# Mutating an antibody Fv against ACR

The target is ACR from Euryarchaeota: MSSHDLSKMFDKLTYQRNFFELSRGLMFRKDITGSNEAYIFVLNRERKAAITMLFVFFSIDVIWLDSKFEVIDSKENVKSFSFHTGHKGKAKYFIEMPLGAIKKHKIKIGDKIIFPV

The starting heavy chain (HC) and light chain (LC), each numbered sequentially, are: VH: QVQLVQSGAEVKKPGSSVKVSCKASGGTYISYADSWVRQAPGQGLEYLGYIDNFFGETNYNEKFKGRVTITADKSTSTAYMELSSLRSEDTAVYYCARTLLREDGKNGGLEVWGQGTMVTVSS VL: DVVMTQSPLSLPVTLGQPASISCRSSQSLSPSEGDAMLNWFQQRPGQSPRRLIYKASNRDSGVPDRFSGSGSGTDFTLKISRVEAEDVGVYYCMQMMYPPMTFGQGTKLEIK

Here is the predicted structure of the unmutated complex.
Amino acid sequence: MSSHDLSKMFDKLTYQRNFFELSRGLMFRKDITGSNEAYIFVLNRERKAAITMLFVFFSIDVIWLDSKFEVIDSKENVKSFSFHTGHKGKAKYFIEMPLGAIKKHKIKIGDKIIFPV
Amino acid sequence: QVQLVQSGAEVKKPGSSVKVSCKASGGTYISYADSWVRQAPGQGLEYLGYIDNFFGETNYNEKFKGRVTITADKSTSTAYMELSSLRSEDTAVYYCARTLLREDGKNGGLEVWGQGTMVTVSS
Amino acid sequence: DVVMTQSPLSLPVTLGQPASISCRSSQSLSPSEGDAMLNWFQQRPGQSPRRLIYKASNRDSGVPDRFSGSGSGTDFTLKISRVEAEDVGVYYCMQMMYPPMTFGQGTKLEIK
């Protein structure tokens, strides 16, 4: 089990908490790889979370976290205009990161993720 | 395979409104967006806006903001476009078109189109 | 708005010969690590538009392999290797990257 601090990994962290923020996600945003930023999606309780790439024009990596900030699932190379369901467990958070971030930082299931709450 | 069937042709007077429906059948997609595009006689294609089915968020071409309203009824698999304060230059065929999302990302925008609805605005 | 400029606007072609249609955008449609957000549509006489190519170069299912798309940045091309009678119609490029989504003016392909 390893620990990963998002503030040390990325130059900018953006939080998505309310319905409108969650619904818009990365739609029409610039490619987050160029700005080395991650988006932290905060759900109102542990639940299943779908990933939508509608009008997202780049690929990303995604990790899902439980309420204890442990990685419960991950998916690399989530493509533009794709839609994904069926992650393992119930998530309290999911983190959308630049393509390749999971491999670059060697993020694995069970690892702890640290970020400002 | 998804099919989009639109409501029939309409003849309207200037200043009135029109509401065109677009009913989807076939397919089992849980994430999609329905767009509206129009084509005046002998002219090219013009984008009006879209609604996504997952969150119900809309986006409108600023040219039509204030006159166009796009809605959806998920229970009947039907999207609607309403254009108000009609003018003669709004005479066009109005199309709905669907963007389907798939896990493999092998798609883009507007891959399924309705048959079109002719709207004629004349006094 | 992103302006999409097609060339030529009228394309008479001899049956069986190749055809090429150019589309230029006023802004780049290629993100640094993403897909070029350029689609191609065919509209046969009296019909709705039909998508042929998505993300610049990917042919839709059921589209004959004589159709191909290429390009990146601001310059894109649709090619038909051997024009058939059923290819008559108007061809549109469309950008999806910058709202509002915009189409080119159309290229009318005719058999001479």

Every structure and binding outcome here is computed rather than measured.

## LC Met96 to Leu

Does the LC Met96 to Leu mutant retain less affinity than the starting design? No, it is predicted to retain about the same. In CDR-L3, methionine rests against target Phe55 and Phe81, while leucine only grazes the target, suggesting that this packing is dispensable. The start remains the working design.

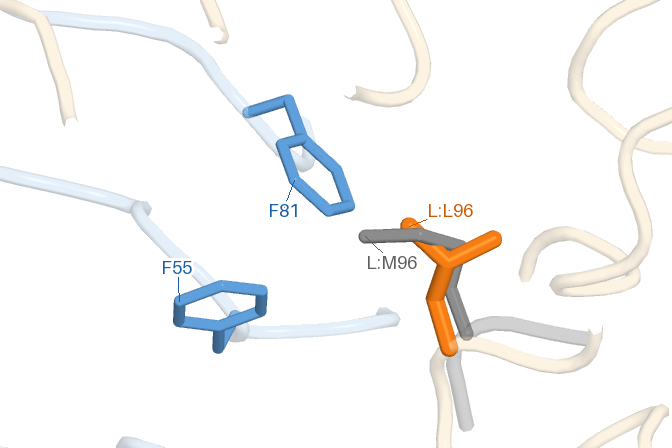
LC Met96 to Leu beside target Phe55 and Phe81, with the old side chain gray, the new orange and the target blue. These views use one predicted model apiece and draw its polar contacts as dashes; the text counts only contacts that most of the models share.

## HC Ser31 to Trp, LC Met101 to Val

Should HC Ser31 to Trp with LC Met101 to Val go into affinity maturation? No; the pair is predicted to undermine binding. Ser31 in CDR-H1 touches target Phe83, and Met101 in CDR-L3 touches target Phe28 and Phe55. The mutant cannot be placed reliably, so contacts do not explain the loss.

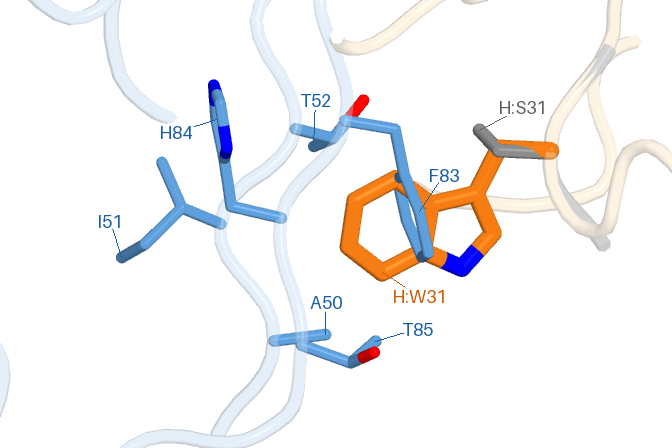
HC Ser31 to Trp, overlaid on the earlier pose, near target Thr52 and Phe83.

## HC Gly105 to Ser, LC Asp35 to Glu

Does HC Gly105 to Ser with LC Asp35 to Glu tend to improve or spoil binding? In the prediction, it spoils it. Gly105 in CDR-H3 skims target Lys79 through Ser82, while Asp35 in CDR-L1 hydrogen-bonds to target Ser80 and the Phe57 backbone. Either larger residue might fit poorly, but the mutant's pose is uncertain.

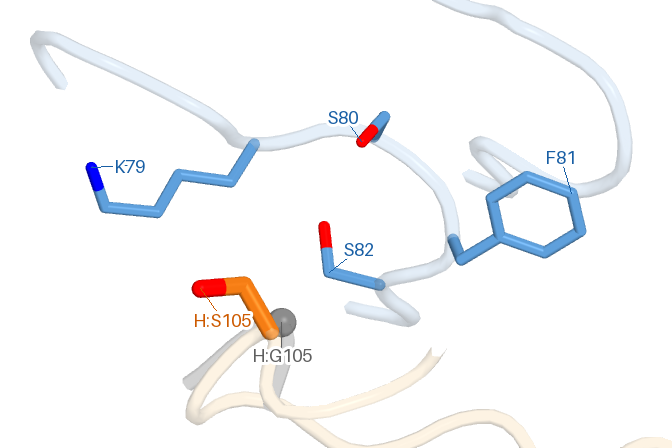
HC Gly105 to Ser beside target Lys79 through Ser82.

## LC Met37 to Phe

Does LC Met37 to Phe make a better or a worse binder? A better one, as modelled. Methionine in CDR-L1 meets target Phe57 and Phe81; phenylalanine keeps both and adds Ser80. A ring probably suits these aromatic neighbours, although LC Lys55 loses its hydrogen bond to target Ser80. This mutant becomes the working design.

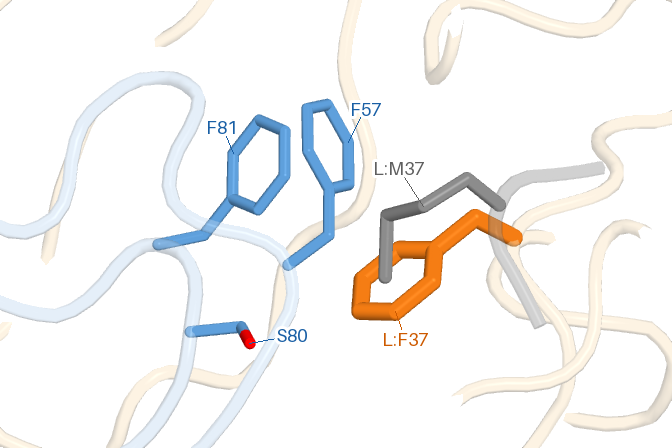
LC Met37 to Phe beside target Phe57, Ser80 and Phe81.

## HC Tyr50 to Gly, HC Leu101 to Ile

What is the expected outcome of HC Tyr50 to Gly with HC Leu101 to Ile? Probably diminished binding. Glycine removes the CDR-H2 ring lying against target Phe28 and Phe55. The pose changes, and position 101 in CDR-H3 trades target Leu54 and Phe81 through Phe83 for Met27. Either loss of packing could be responsible.

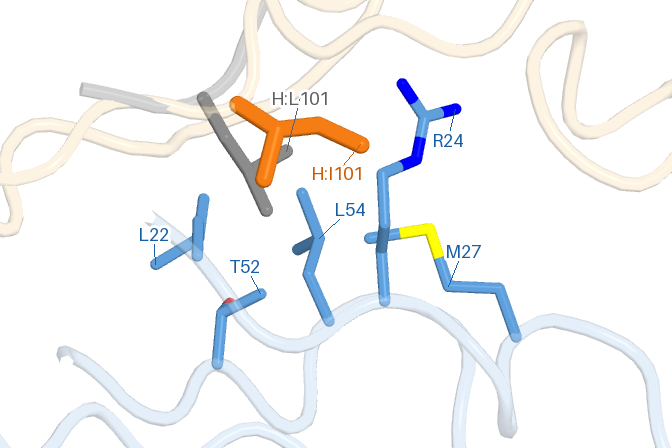
HC Leu101 to Ile, with the old binder overlaid on the new pose, near target Met27 and Leu54.

## HC Ser31 to Val

Does HC Ser31 to Val make this a better binder? No, it is predicted to be little different. In the working design, serine only brushes target Thr52. Valine settles against target Thr52 and Phe83, but the added contact brings no evident benefit, so serine stays.

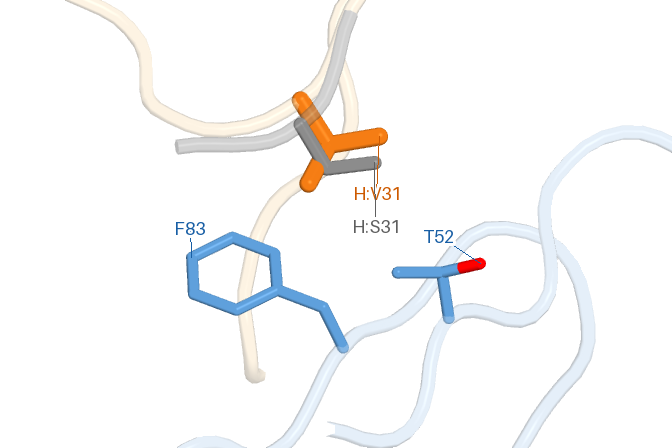
HC Ser31 to Val beside target Thr52 and Phe83.

## HC Phe55 to Asp, LC Phe37 to Asp

Does the mutant with HC Phe55 to Asp and LC Phe37 to Asp retain less affinity than the working design? Yes, far less is predicted. HC Phe55 in CDR-H2 touches target Ser23, and LC Phe37 meets target Phe57 and Phe81. No dependable pose emerges; burying a charge among rings is plausibly costly, though neither mutation is tested alone.

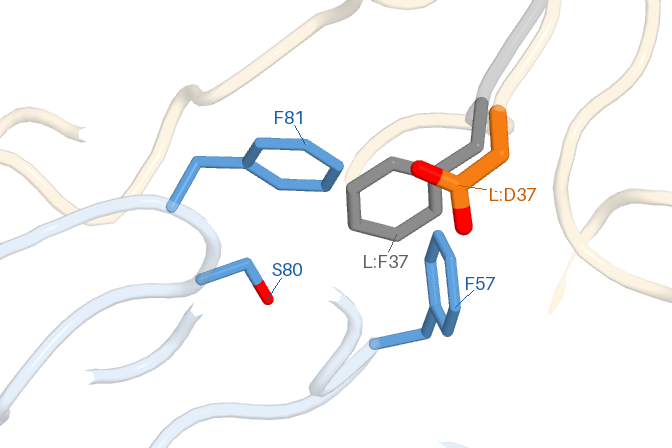
LC Phe37 to Asp, overlaid on the earlier pose, near target Phe57, Ser80 and Phe81.

## HC Ser31 to Leu, HC Leu101 to His

Should HC Ser31 to Leu with HC Leu101 to His go forward? No; modelled binding suffers greatly. HC Ser31 makes little contact, whereas HC Leu101 nestles among target Leu54, Phe81, Ser82 and Phe83. Polar histidine may suit that greasy patch poorly, but the pose is unresolved and either mutation could contribute.

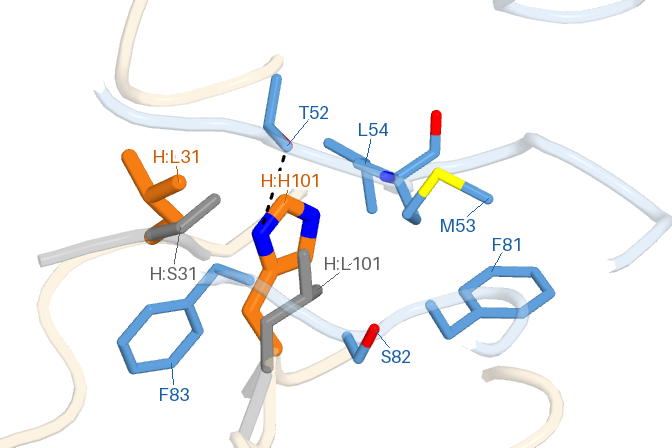
HC Leu101 to His and Ser31 to Leu near target Thr52, Leu54 and Phe83.

## HC Ile30 to Ser, HC Glu103 to Tyr

Is HC Ile30 to Ser with HC Glu103 to Tyr likely to improve or spoil binding? It is predicted to spoil it. Serine in CDR-H1 keeps isoleucine's contact with target Phe83. In CDR-H3, glutamate skims target Ser82 and Phe83, while tyrosine reaches His84. HC Ala33 loses target Phe55, but other contacts form, leaving no clear explanation.

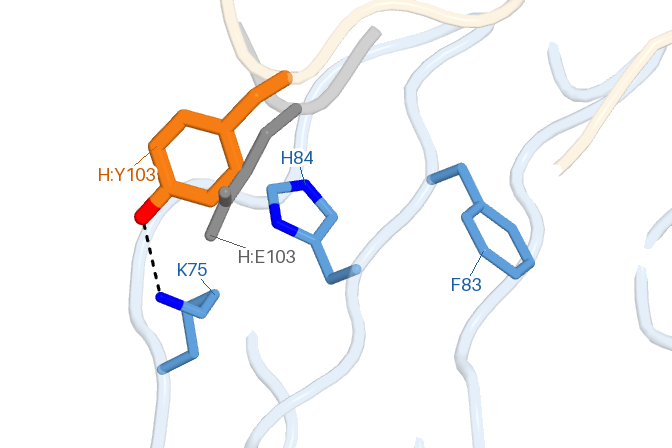
HC Glu103 to Tyr near target Lys75, Phe83 and His84.

## LC Met97 to Asn, LC Pro99 to Val

Does LC Met97 to Asn with LC Pro99 to Val turn this into a better or a worse binder? Neither; predicted binding stays comparable. These CDR-L3 positions keep their respective partners, target Phe57 and Phe28, and gains elsewhere may offset losses. Neither mutation is kept.

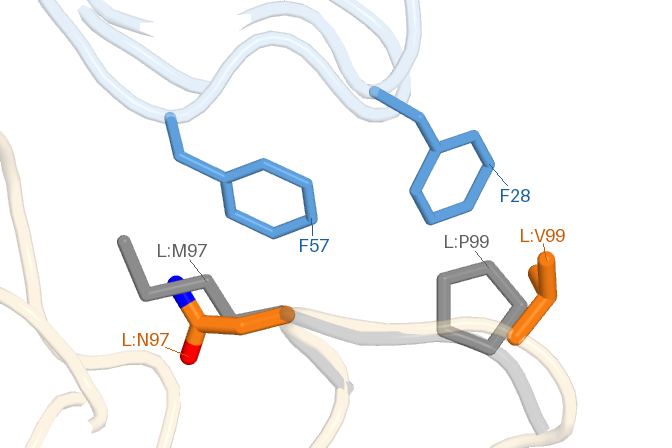
LC Met97 to Asn and Pro99 to Val beside target Phe28 and Phe57.

## HC Leu101 to Phe

What outcome is expected from HC Leu101 to Phe? Probably greatly diminished binding. Leucine fits against target Leu54 and Phe81 through Phe83, whereas the mutant finds no convincing pose. Both side chains are hydrophobic, so this lone mutation suggests that size and shape matter here.

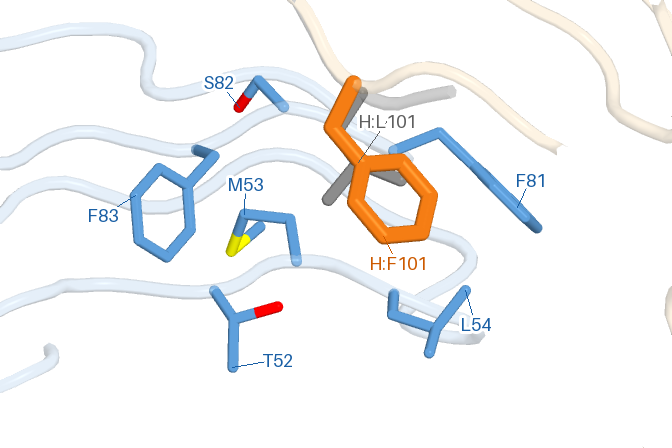
HC Leu101 to Phe near target Leu54, Phe81 and Phe83.

## HC Ile30 to Thr

Does HC Ile30 to Thr make this a better binder? No, predicted binding is about the same. Isoleucine leans on target Phe83, while threonine has no lasting target contact, so that packing appears to contribute little. The working design keeps isoleucine.

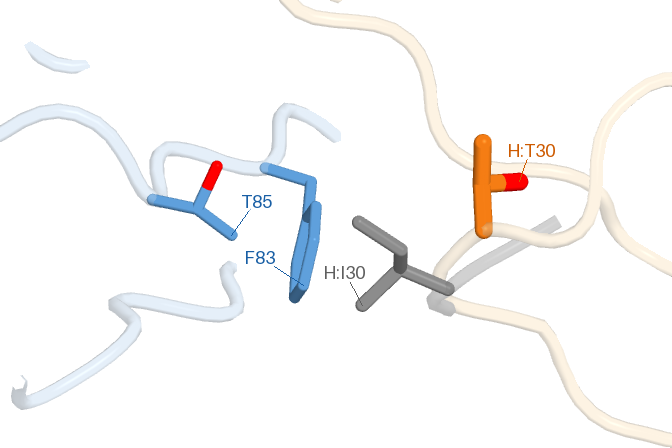
HC Ile30 to Thr near target Phe83 and Thr85.

## HC Tyr50 to Leu, HC Leu101 to Tyr

Does the mutant with HC Tyr50 to Leu and HC Leu101 to Tyr retain less affinity than the working design? Yes, computed affinity is much lower. It gives up the ring facing target Phe28 and Phe55 and adds one where leucine meets target Leu54 and Phe81. Crowding is plausible, though the pose is uncertain and both mutations may matter.

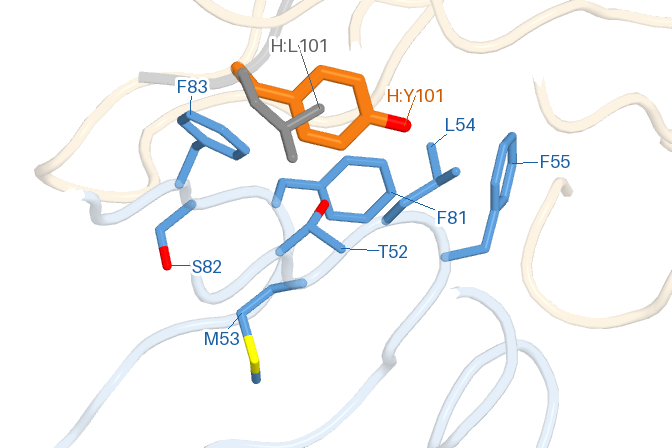
HC Leu101 to Tyr near target Leu54, Phe55, Phe81 and Phe83.

## HC Glu57 to Asp, HC Leu101 to Phe

Should HC Glu57 to Asp with HC Leu101 to Phe go forward? No; the pair is predicted to undermine binding severely. Glu57 in CDR-H2 forms a salt bridge with target Arg24, which shorter aspartate might miss. The mutant has no trustworthy pose, and since HC Leu101 to Phe is very damaging alone, aspartate's effect is unknown.

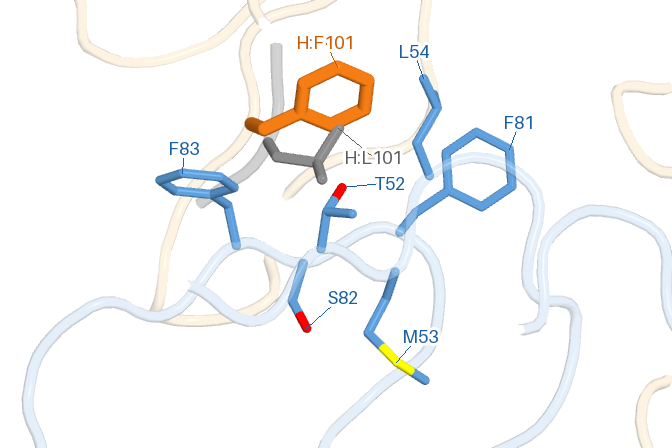
HC Leu101 to Phe near target Thr52, Leu54 and Phe81.

## HC Phe54 to Tyr, LC Pro31 to Asn

Does HC Phe54 to Tyr with LC Pro31 to Asn tend to improve or spoil binding? It is predicted to improve it. Both old residues merely graze the target. Tyrosine in CDR-H2 rests on target Ala50 and Phe83, while asparagine in CDR-L1 hydrogen-bonds to the target Phe57 backbone, as proline's side chain cannot. Nearby LC Glu33 gains hydrogen bonds to target Ser59. Either mutation may help, and both join the working design.

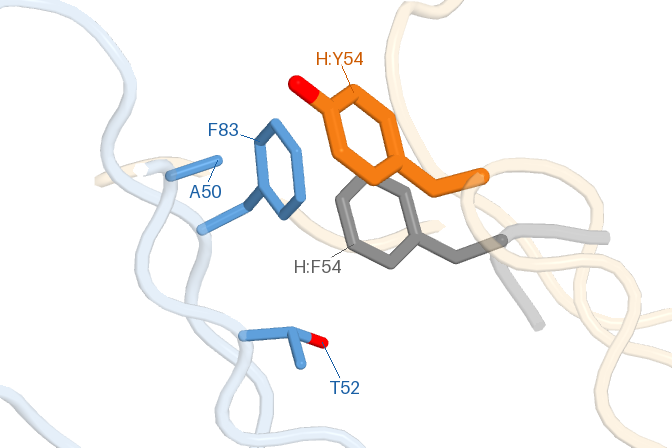
HC Phe54 to Tyr beside target Ala50, Thr52 and Phe83.

## LC Phe37 to Tyr, LC Met96 to Ser

Does LC Phe37 to Tyr with LC Met96 to Ser give a better or a worse binder? A far worse one, as modelled. The old residues together cover target Phe55, Phe57 and Phe81; the new ones lie near target Asn18 and Phe20 in a different pose. Added polarity may disfavor the aromatic patch.

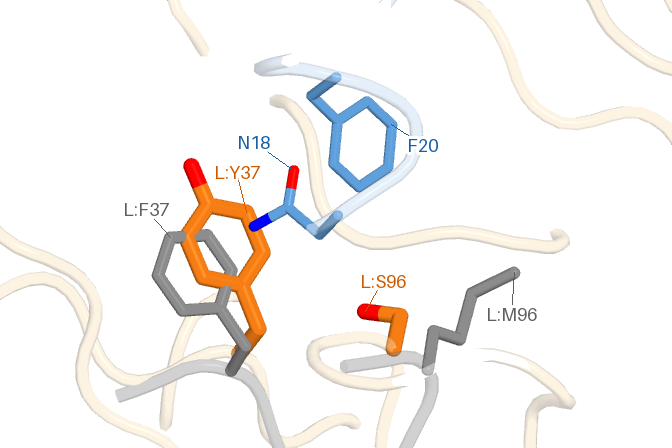
LC Phe37 to Tyr and Met96 to Ser, with the old binder overlaid on the new pose, near target Asn18 and Phe20.

## HC Ser31 to His, HC Phe55 to Asn

What is the expected outcome of HC Ser31 to His with HC Phe55 to Asn? Probably much improved binding. Where serine touches target Phe83, histidine hydrogen-bonds to target Thr52 and lies against Leu54. Where phenylalanine touches target Ser23 and Thr52, asparagine hydrogen-bonds to Ser23 and meets helical Phe19 and Phe20. Pairing the target's hydroxyl groups may explain the gain, though the credit cannot be divided. Both mutations are kept.

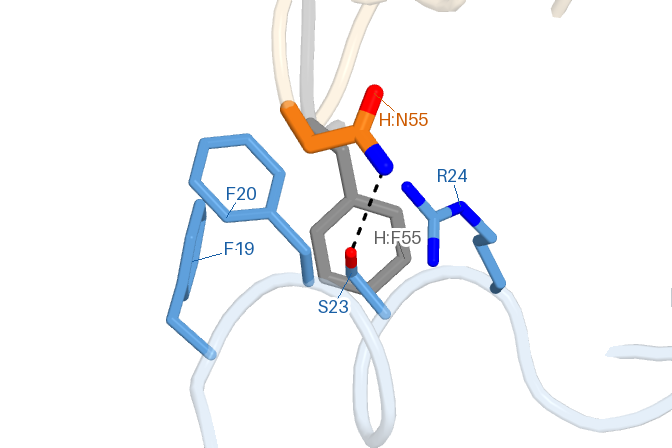
HC Phe55 to Asn, with the old binder overlaid on the new pose, near target Phe19, Phe20 and Ser23.

## What ACR wants from a binder

The best design, predicted to bind far better than the start, carries HC His31, Tyr54 and Asn55 with LC Asn31 and Phe37: VH: QVQLVQSGAEVKKPGSSVKVSCKASGGTYIHYADSWVRQAPGQGLEYLGYIDNYNGETNYNEKFKGRVTITADKSTSTAYMELSSLRSEDTAVYYCARTLLREDGKNGGLEVWGQGTMVTVSS VL: DVVMTQSPLSLPVTLGQPASISCRSSQSLSNSEGDAFLNWFQQRPGQSPRRLIYKASNRDSGVPDRFSGSGSGTDFTLKISRVEAEDVGVYYCMQMMYPPMTFGQGTKLEIK

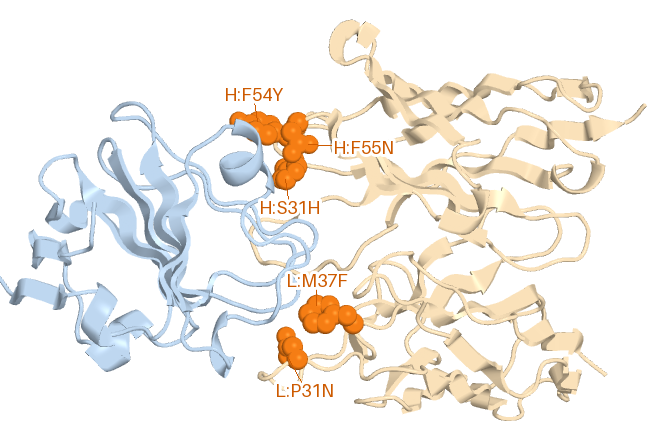
The final complex, with the target pale blue, the binder pale orange and side chains that differ from the start as orange spheres.

The predictions favor a closely fitted hydrophobic core against the target's phenylalanine-rich loops. Leucine at HC 101 meets target Leu54, Phe81 and Phe83, and phenylalanine at LC 37 meets target Phe57 and Phe81; single mutations support both choices. HC Tyr50 covers target Phe28 and Phe55, though its contribution is never isolated.

Around this core, they favor hydrogen-bonding side chains: HC His31 for target Thr52, HC Asn55 for target Ser23 and LC Asn31 for the target Phe57 backbone. These, like HC Tyr54, are supported only in pairs. HC Glu57 supplies a negative charge opposite target Arg24.

They disfavor a ring at HC 101 and, less certainly, polar or charged groups at LC 37 or a smaller residue at HC 50. Extra contact alone, as with valine at HC 31, need not improve predicted binding.